Antibody variants against the bacterial FAD assembly factor SdhE

A tryptophan on a helix, surrounded by arginines and a lysine, marks the site this antibody Fv faces on SdhE. Every structure and binding change described here is a computational prediction, not an observation.

Target sequence: MGEQMGKLRWRCRRGMKELDLLTLGYLERHYPTAPAEEQQAFADLLELQDPLLMSYMVGRETPADATTARVVGVMRTLLNEADGV

Starting antibody: VH: QVQLQQSGPRLVRPSQTLSLTCAISGDSVTSLGYAWNWIRQSPSRGLEWLGYTFYEFVWVNDYAVSVKSRITVNPDTSRNQFTLQLNSVTPEDTALYYCARSNGRIALDYWGQGTLVTVSS VL: QSALTQPASVSGSPGQSITISCTGTSSDIGGNDSVSWYQQHPDKAPKVLLYYVNKRSSGVSSRFSGSKSGNTASLTISGLQAEDQADYHCSSIDKNDHSVFGGGTKLTVL

Backbone model:
Amino acid sequence: MGEQMGKLRWRCRRGMKELDLLTLGYLERHYPTAPAEEQQAFADLLELQDPLLMSYMVGRETPADATTARVVGVMRTLLNEADGV
Amino acid sequence: QVQLQQSGPRLVRPSQTLSLTCAISGDSVTSLGYAWNWIRQSPSRGLEWLGYTFYEFVWVNDYAVSVKSRITVNPDTSRNQFTLQLNSVTPEDTALYYCARSNGRIALDYWGQGTLVTVSS
Amino acid sequence: QSALTQPASVSGSPGQSITISCTGTSSDIGGNDSVSWYQQHPDKAPKVLLYYVNKRSSGVSSRFSGSKSGNTASLTISGLQAEDQADYHCSSIDKNDHSVFGGGTKLTVL
């Protein structure tokens, strides 16, 4: 369990502060209780290049896959919380 | 700026343990987001990833299936280095061994100078 | 033997373009964008040229470009020069976060 989360946390560190905050936020707050397909969709999102992932976060693009779009939607709520506060 | 300096014996006898050290300057073995890897190269197998260690508030290790039963990669935070231990070597373990840093799942961005290890009686 | 398949050798004349292929599976090349290319001159350690399929490492000439389609990644070298003569290795990360390599391609500049 600790090593699995360590690997995912390692994958979240992309060197772009905004993306790092969103992916780490999802991993810590939502991932542990998410359905398995959403956990896999999150893991797959971490494999994308930073420009595409950021375009999903700001709403310029939306993933075609519905499960992935739900995960992106959760992460977008984290972005809105950062902007609102 | 990041430099990886390898050391260790160049000749190892069959059935013994191969031990190599990679000293890090310009970075820390505990730097978040980086992994510390061992790779070897031989004419018959090309480049072959062996394993890594990294720190994400716990230490995480993983190893290639082909060597998993014989390999250990250990960090040493006090000396800012990491080591390879490969047990029960055979002549088929003869190779040029590299240490390398990876930046997440992106690339192996810094490599050591290489150590040619011969396993022979 | 290698997890990824590369041609053993390619050749070209100065000024030409060449392409080196790297074919894997949906578990590595086809499953993510963590594809990198390394140049290795004789008696030297590999040096990263490209990462994330098509991003150039610092100081790497724009003559080097990369692409991916399905399970196949490609490195293209345009305006071939004598110093490009080297071995080229592709790499990806599989679903277990293990690095996998191609068998390497020897580029000869004629």

H: and L: mark the antibody's heavy and light chains, and unprefixed residues belong to the target. Numbering is sequential along each chain.

The starting design is the first lead. H:A35, H:F54, H:E56 and H:R105 surround the tryptophan, W10. Salt bridges link H:E56 to R13, H:D62 to K7, and L:D97 to K7 and R11.

Variant 1. What do H:A35W in CDR-H1, H:R105K in CDR-H3 and L:G31Y in CDR-L1 do together?
Result: The variant underperforms badly in silico. In the current lead, H:A35 lies against W10, H:R105 against W10 and R11, and L:G31 grazes E47. The variant has no reliable pose. Tryptophan may overfill the alanine's space, but no mutation can be blamed individually.

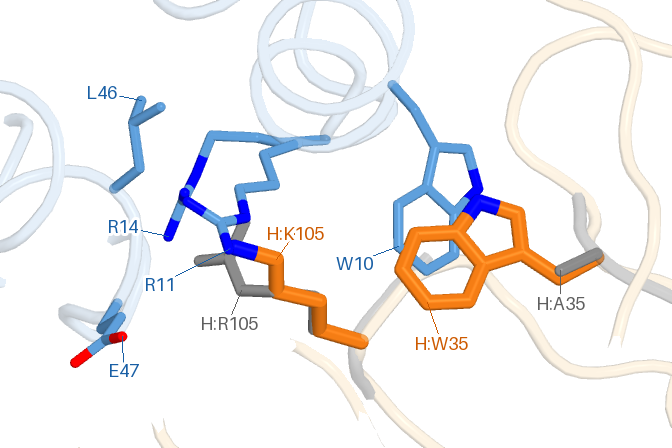
H:R105K and H:A35W are overlaid on the earlier pose near W10, R11 and E47, with old side chains gray, new ones orange and target residues blue. Dashes in these pictures mark polar contacts in a single prediction; a bond that most other predictions lack is treated as absent in the text.

Variant 2. How does H:Y52V in CDR-H2 fare?
Result: It is expected to hurt. The tyrosine hydrogen-bonds to K7, which valine's short, nonpolar side chain cannot do. That loss is a plausible cause, although the new pose is uncertain.

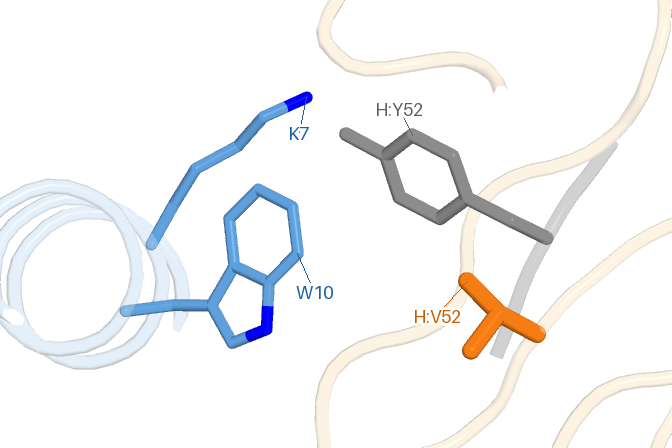
H:Y52V is shown with K7 and W10.

Variant 3. What happens with L:S34F in CDR-L1?
Result: It comes out ahead in the prediction and becomes the current lead. Serine has no stable target contact, whereas phenylalanine brushes R14. Elsewhere, H:R105 gains a hydrogen bond to the R11 backbone and H:V58 meets G2, while L:N96 loses its bond to K7. The ring may help by adjusting the wider fit.

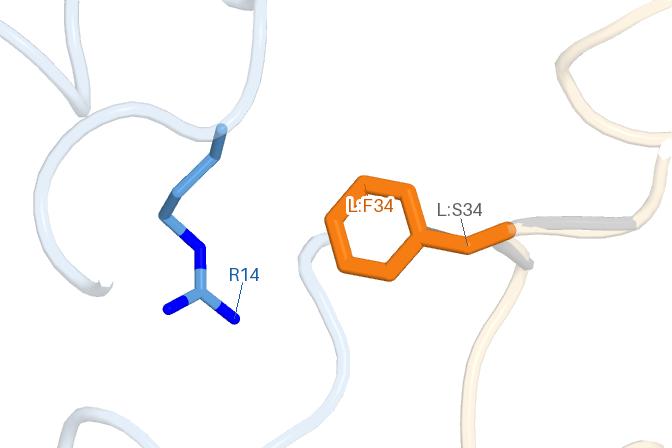
L:S34F appears beside R14, with the old binder overlaid on the new pose.

Variant 4. What about H:G33M in CDR-H1 with L:Y52Q in CDR-L2?
Result: The pair scores far below the current lead. H:G33 lightly touches W10 and R13, and L:Y52 hydrogen-bonds to the R14 backbone. The variant cannot be placed confidently, so crowding by methionine is only one possibility.

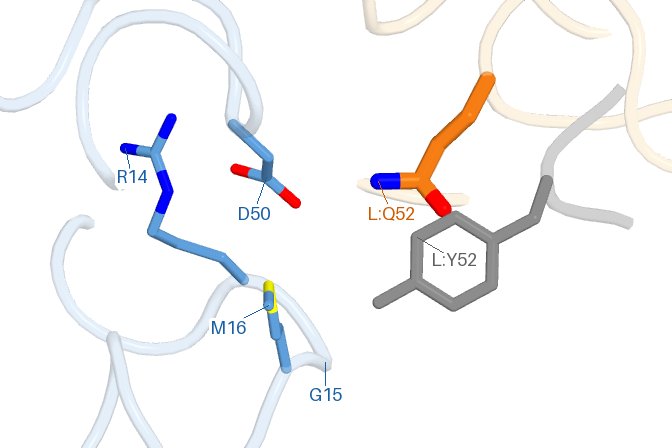
L:Y52Q is shown with R14, G15, M16 and D50.

Variant 5. How does L:Y52H compare?
Result: The prediction is about level, and the current lead stays. Histidine keeps the hydrogen bond to the R14 backbone and rests against G15, suggesting that another polar ring can serve in this pose.

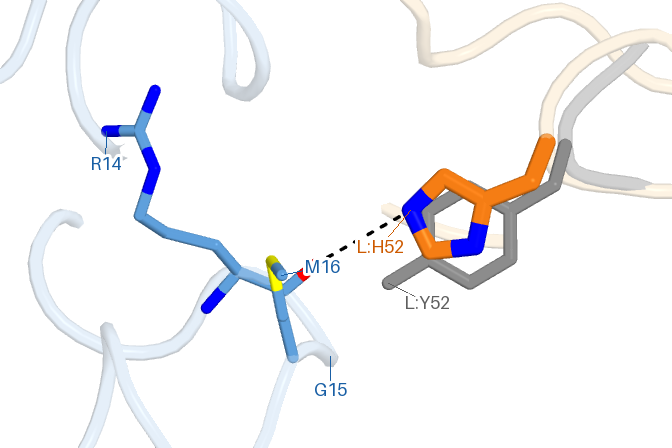
L:Y52H is shown with R14, G15 and M16.

Variant 6. What follows from H:Y34I in CDR-H1 plus L:F34W?
Result: The pair is computed to be roughly neutral and is not kept. Both residues at H:34 only skim W10, while L:34 trades a faint contact with R14 for one with E47. Gains elsewhere, including H:Y52 contacts with K7 and W10, may offset lost contacts with R11.

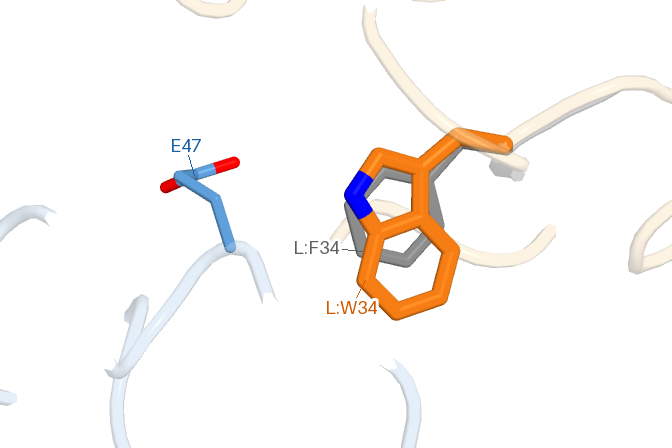
L:F34W appears beside E47 in the variant's pose.

Variant 7. How do H:E56Y in CDR-H2 and L:G30Y in CDR-L1 perform?
Result: They come out far behind in the prediction. H:E56 lies along G6, R9 and R13 and forms a salt bridge with R13, while the L:G30 backbone hydrogen-bonds to Q49. No dependable pose emerges with the tyrosines. Lost charge pairing, added bulk or both could be responsible.

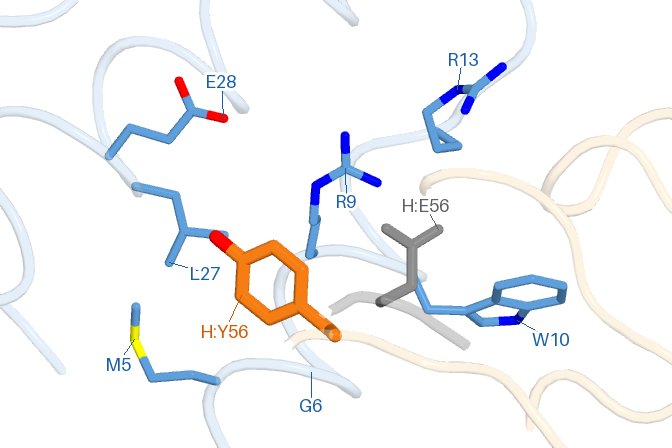
H:E56Y is shown with target residues including G6, R9, W10 and R13.

Variant 8. What is the effect of H:F57Y in CDR-H2 with H:G104S in CDR-H3?
Result: This variant outperforms the current lead in silico and replaces it. Either ring at H:57 sits against R9. Where glycine only grazes W10, H:S104 packs against it, hydrogen-bonds through its own backbone to R11, and bonds to the R13 backbone. H:Y52 also engages K7 and W10. A closer fit around W10 may explain the gain, though neither mutation is tested alone.

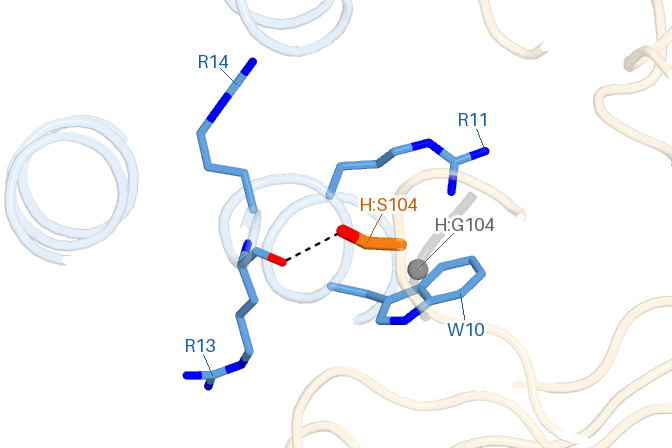
H:G104S appears with W10, R11, R13 and R14 in the variant's pose.

Variant 9. What do H:N61R in CDR-H2 and L:D97N in CDR-L3 change?
Result: They are computed to be strongly unfavorable. H:61 goes from a slight touch on E3 to a backbone hydrogen bond with it. However, neutral L:N97 loses the aspartate's salt bridges to K7 and R11, and H:Y52 loses its bond to K7. Both mutations make the antibody more positive, which probably suits this basic helix poorly.

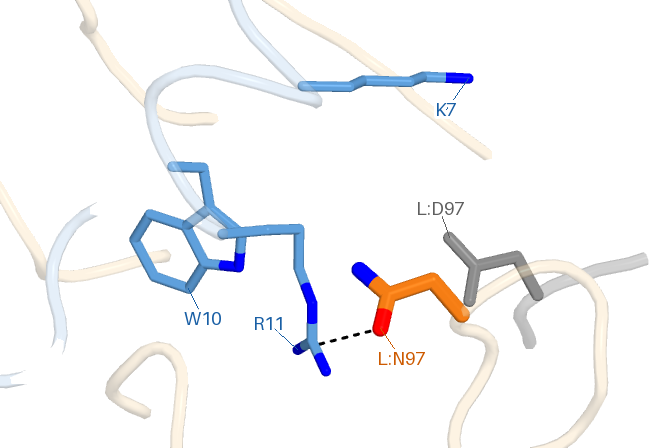
L:D97N is shown with K7, W10 and R11.

Variant 10. How does H:S104N fare alongside L:N32E in CDR-L1 and L:Y52N?
Result: The trio is expected to hurt greatly. H:N104 still contacts W10 and R13, but L:E32 puts a negative charge near E47, which the asparagine merely brushes. In the current lead, L:Y52 hydrogen-bonds to the E47 and L48 backbones and engages Q49, whereas L:N52 has no lasting contact. The light-chain mutations therefore seem the likelier causes.

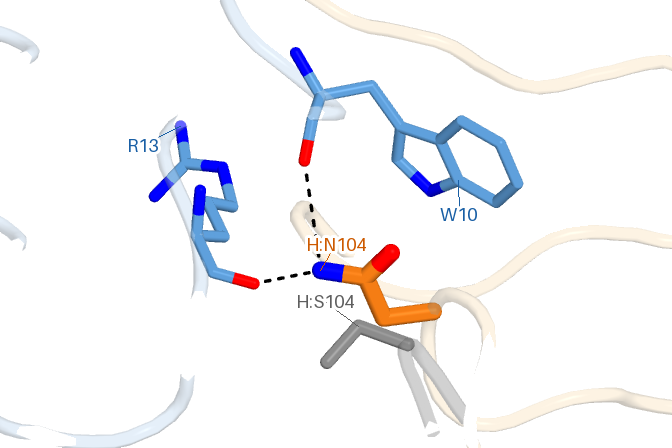
H:S104N appears with W10 and R13 in the variant's pose.

Variant 11. What if the reversion H:Y57F is paired with L:Y52H?
Result: The variant scores below the current lead. H:57 stays against R9, but L:H52 loses the tyrosine's contacts with E47, L48 and Q49, and the bond from H:Y52 to K7 disappears. Histidine is neutral in variant 5, so the cost may reflect its different surroundings here, the missing H:57 hydroxyl, or both.

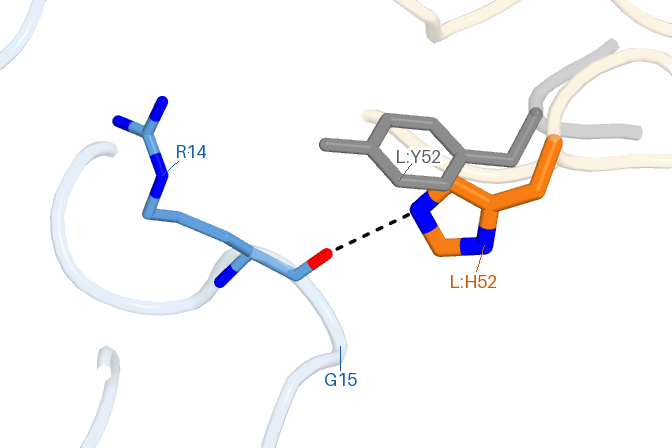
L:Y52H appears with R14 and G15 in the variant's pose.

Variant 12. What does H:I106K in CDR-H3 do?
Result: It underperforms in silico. Lysine lies against W10 as isoleucine does, while neighboring H:R105 loses both its hydrogen bond to the L46 backbone and its close approach to R11's like charge. These mixed changes give no clear explanation.

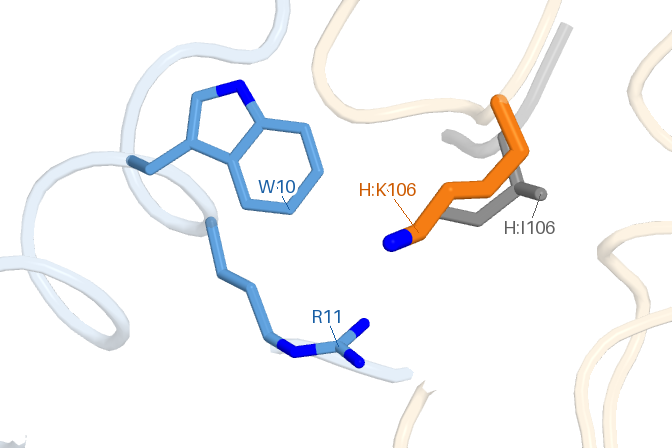
H:I106K is shown with W10 and R11.

Variant 13. How do H:S102L, H:S104G and H:I106K behave together in CDR-H3?
Result: The combination is computed to be favorable and becomes the current lead. Leucine packs against W10, which serine at H:102 hardly reaches. H:G104 gives up the serine's hydrogen bonds, H:106 moves from W10 to the fringe of R14 and G15, and H:Y52 loses its K7 and W10 contacts. Since H:I106K alone is unfavorable, leucine may be taking over the nonpolar contact with W10, but its contribution is not isolated.

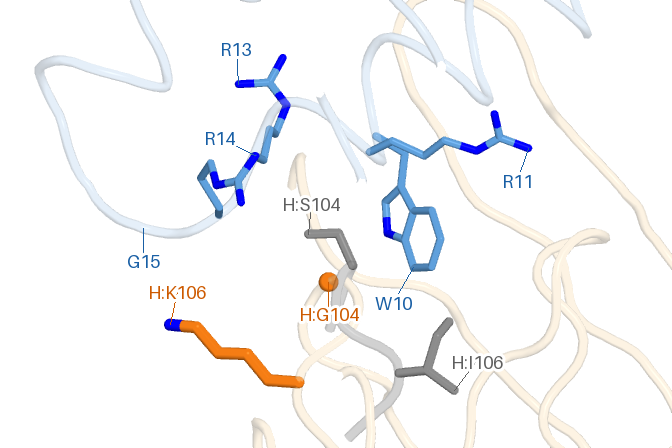
H:S104G and H:I106K are shown with W10, R11, R13, R14 and G15.

Variant 14. What comes of H:R105Q?
Result: It falls far behind in the prediction. Despite the nearby positive charge of R11, arginine packs against W10 and R11, hydrogen-bonds to the L46 backbone and forms a salt bridge with E47. Shorter, neutral glutamine only grazes G15. New contacts from H:K106 to W10 and R13 apparently cannot compensate.

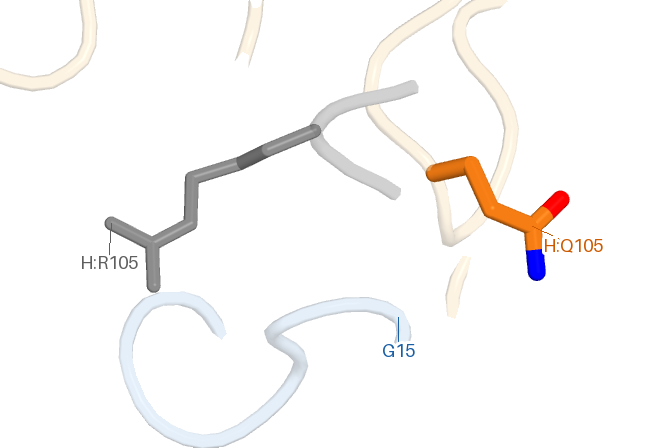
H:R105Q appears beside G15 in the variant's pose.

Variant 15. What about H:L32Q in CDR-H1 with H:E56W and H:W59H in CDR-H2?
Result: They score far below the current lead. There, H:L32 rests on R13, H:E56 pairs with R13 and makes a backbone hydrogen bond to R9, and H:W59 skims E3. The variant's pose is unreliable. As in variant 7, replacing glutamate with a large ring is a suspect, but other mutations accompany it.

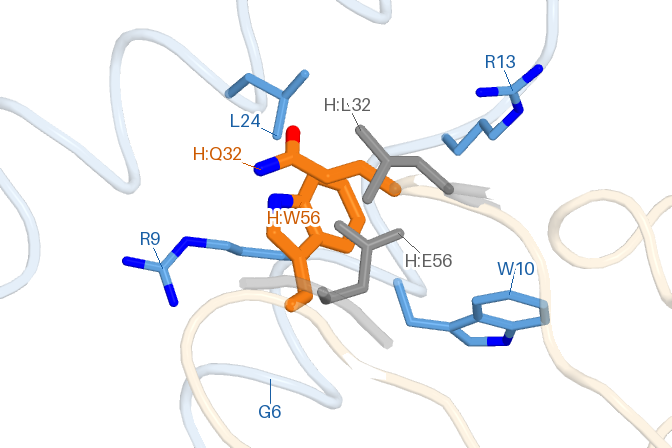
H:E56W and H:L32Q are shown with G6, R9, W10, R13 and L24.

Variant 16. How does H:F54L in CDR-H2 perform with H:G104D and L:F34Y?
Result: The set underperforms by a wide margin in silico. Leucine keeps the phenylalanine's contact with W10 but not with G6 or K7. H:D104 presses on R13 but nears the like-charged D20, and L:34 exchanges packing on E47 for a light touch on R14. The pose shifts, and H:G33, H:L102 and H:R105 lose contacts with W10, which may account for much of the cost.

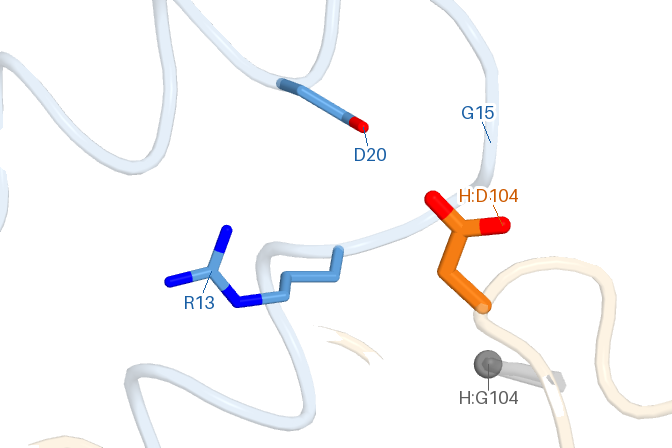
H:G104D appears with R13, G15 and D20 in the variant's pose.

The best design overall is variant 13, which comes out far ahead of the start in the prediction and has a confidently modelled interface. It carries H:F57Y, H:S102L, H:I106K and L:S34F, with H:104 back at glycine.

Final antibody: VH: QVQLQQSGPRLVRPSQTLSLTCAISGDSVTSLGYAWNWIRQSPSRGLEWLGYTFYEYVWVNDYAVSVKSRITVNPDTSRNQFTLQLNSVTPEDTALYYCARLNGRKALDYWGQGTLVTVSS VL: QSALTQPASVSGSPGQSITISCTGTSSDIGGNDFVSWYQQHPDKAPKVLLYYVNKRSSGVSSRFSGSKSGNTASLTISGLQAEDQADYHCSSIDKNDHSVFGGGTKLTVL

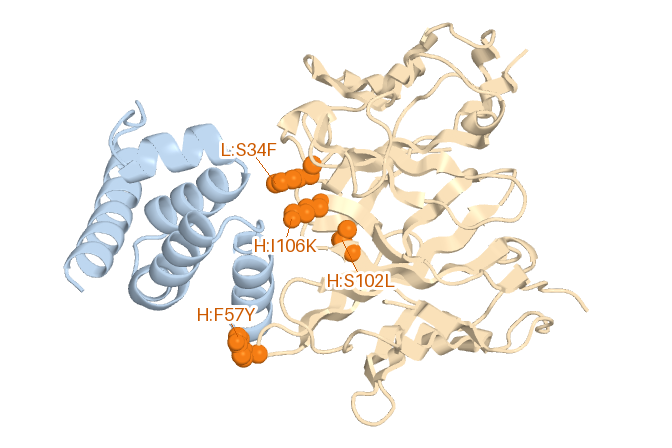
The final complex shows the target in pale blue, the antibody in pale orange and side chains that differ from the start as orange spheres.

What does SdhE want from a binder? The predictions favor close packing around W10, here from small H:A35, aromatic H:F54 and aliphatic H:L102, plus a backbone hydrogen bond from H:G33. They favor acidic partners for the surrounding positive charges: H:E56 for R13, H:D62 for K7, and L:D97 for K7 and R11. At H:105 they favor arginine, which is long enough to lie along W10 and pair with E47. Aromatic rings suit the edges, with H:Y57 against R9 and L:F34 against E47.

The predictions argue against glutamine at H:105, valine in place of H:Y52, and lysine at H:106 without the accompanying loop mutations. Less certainly, because these mutations come in groups, they disfavor removing the acids at H:56 or L:97, adding negative charge near E47 or D20, and putting bulky side chains at H:33 or H:35 beside W10.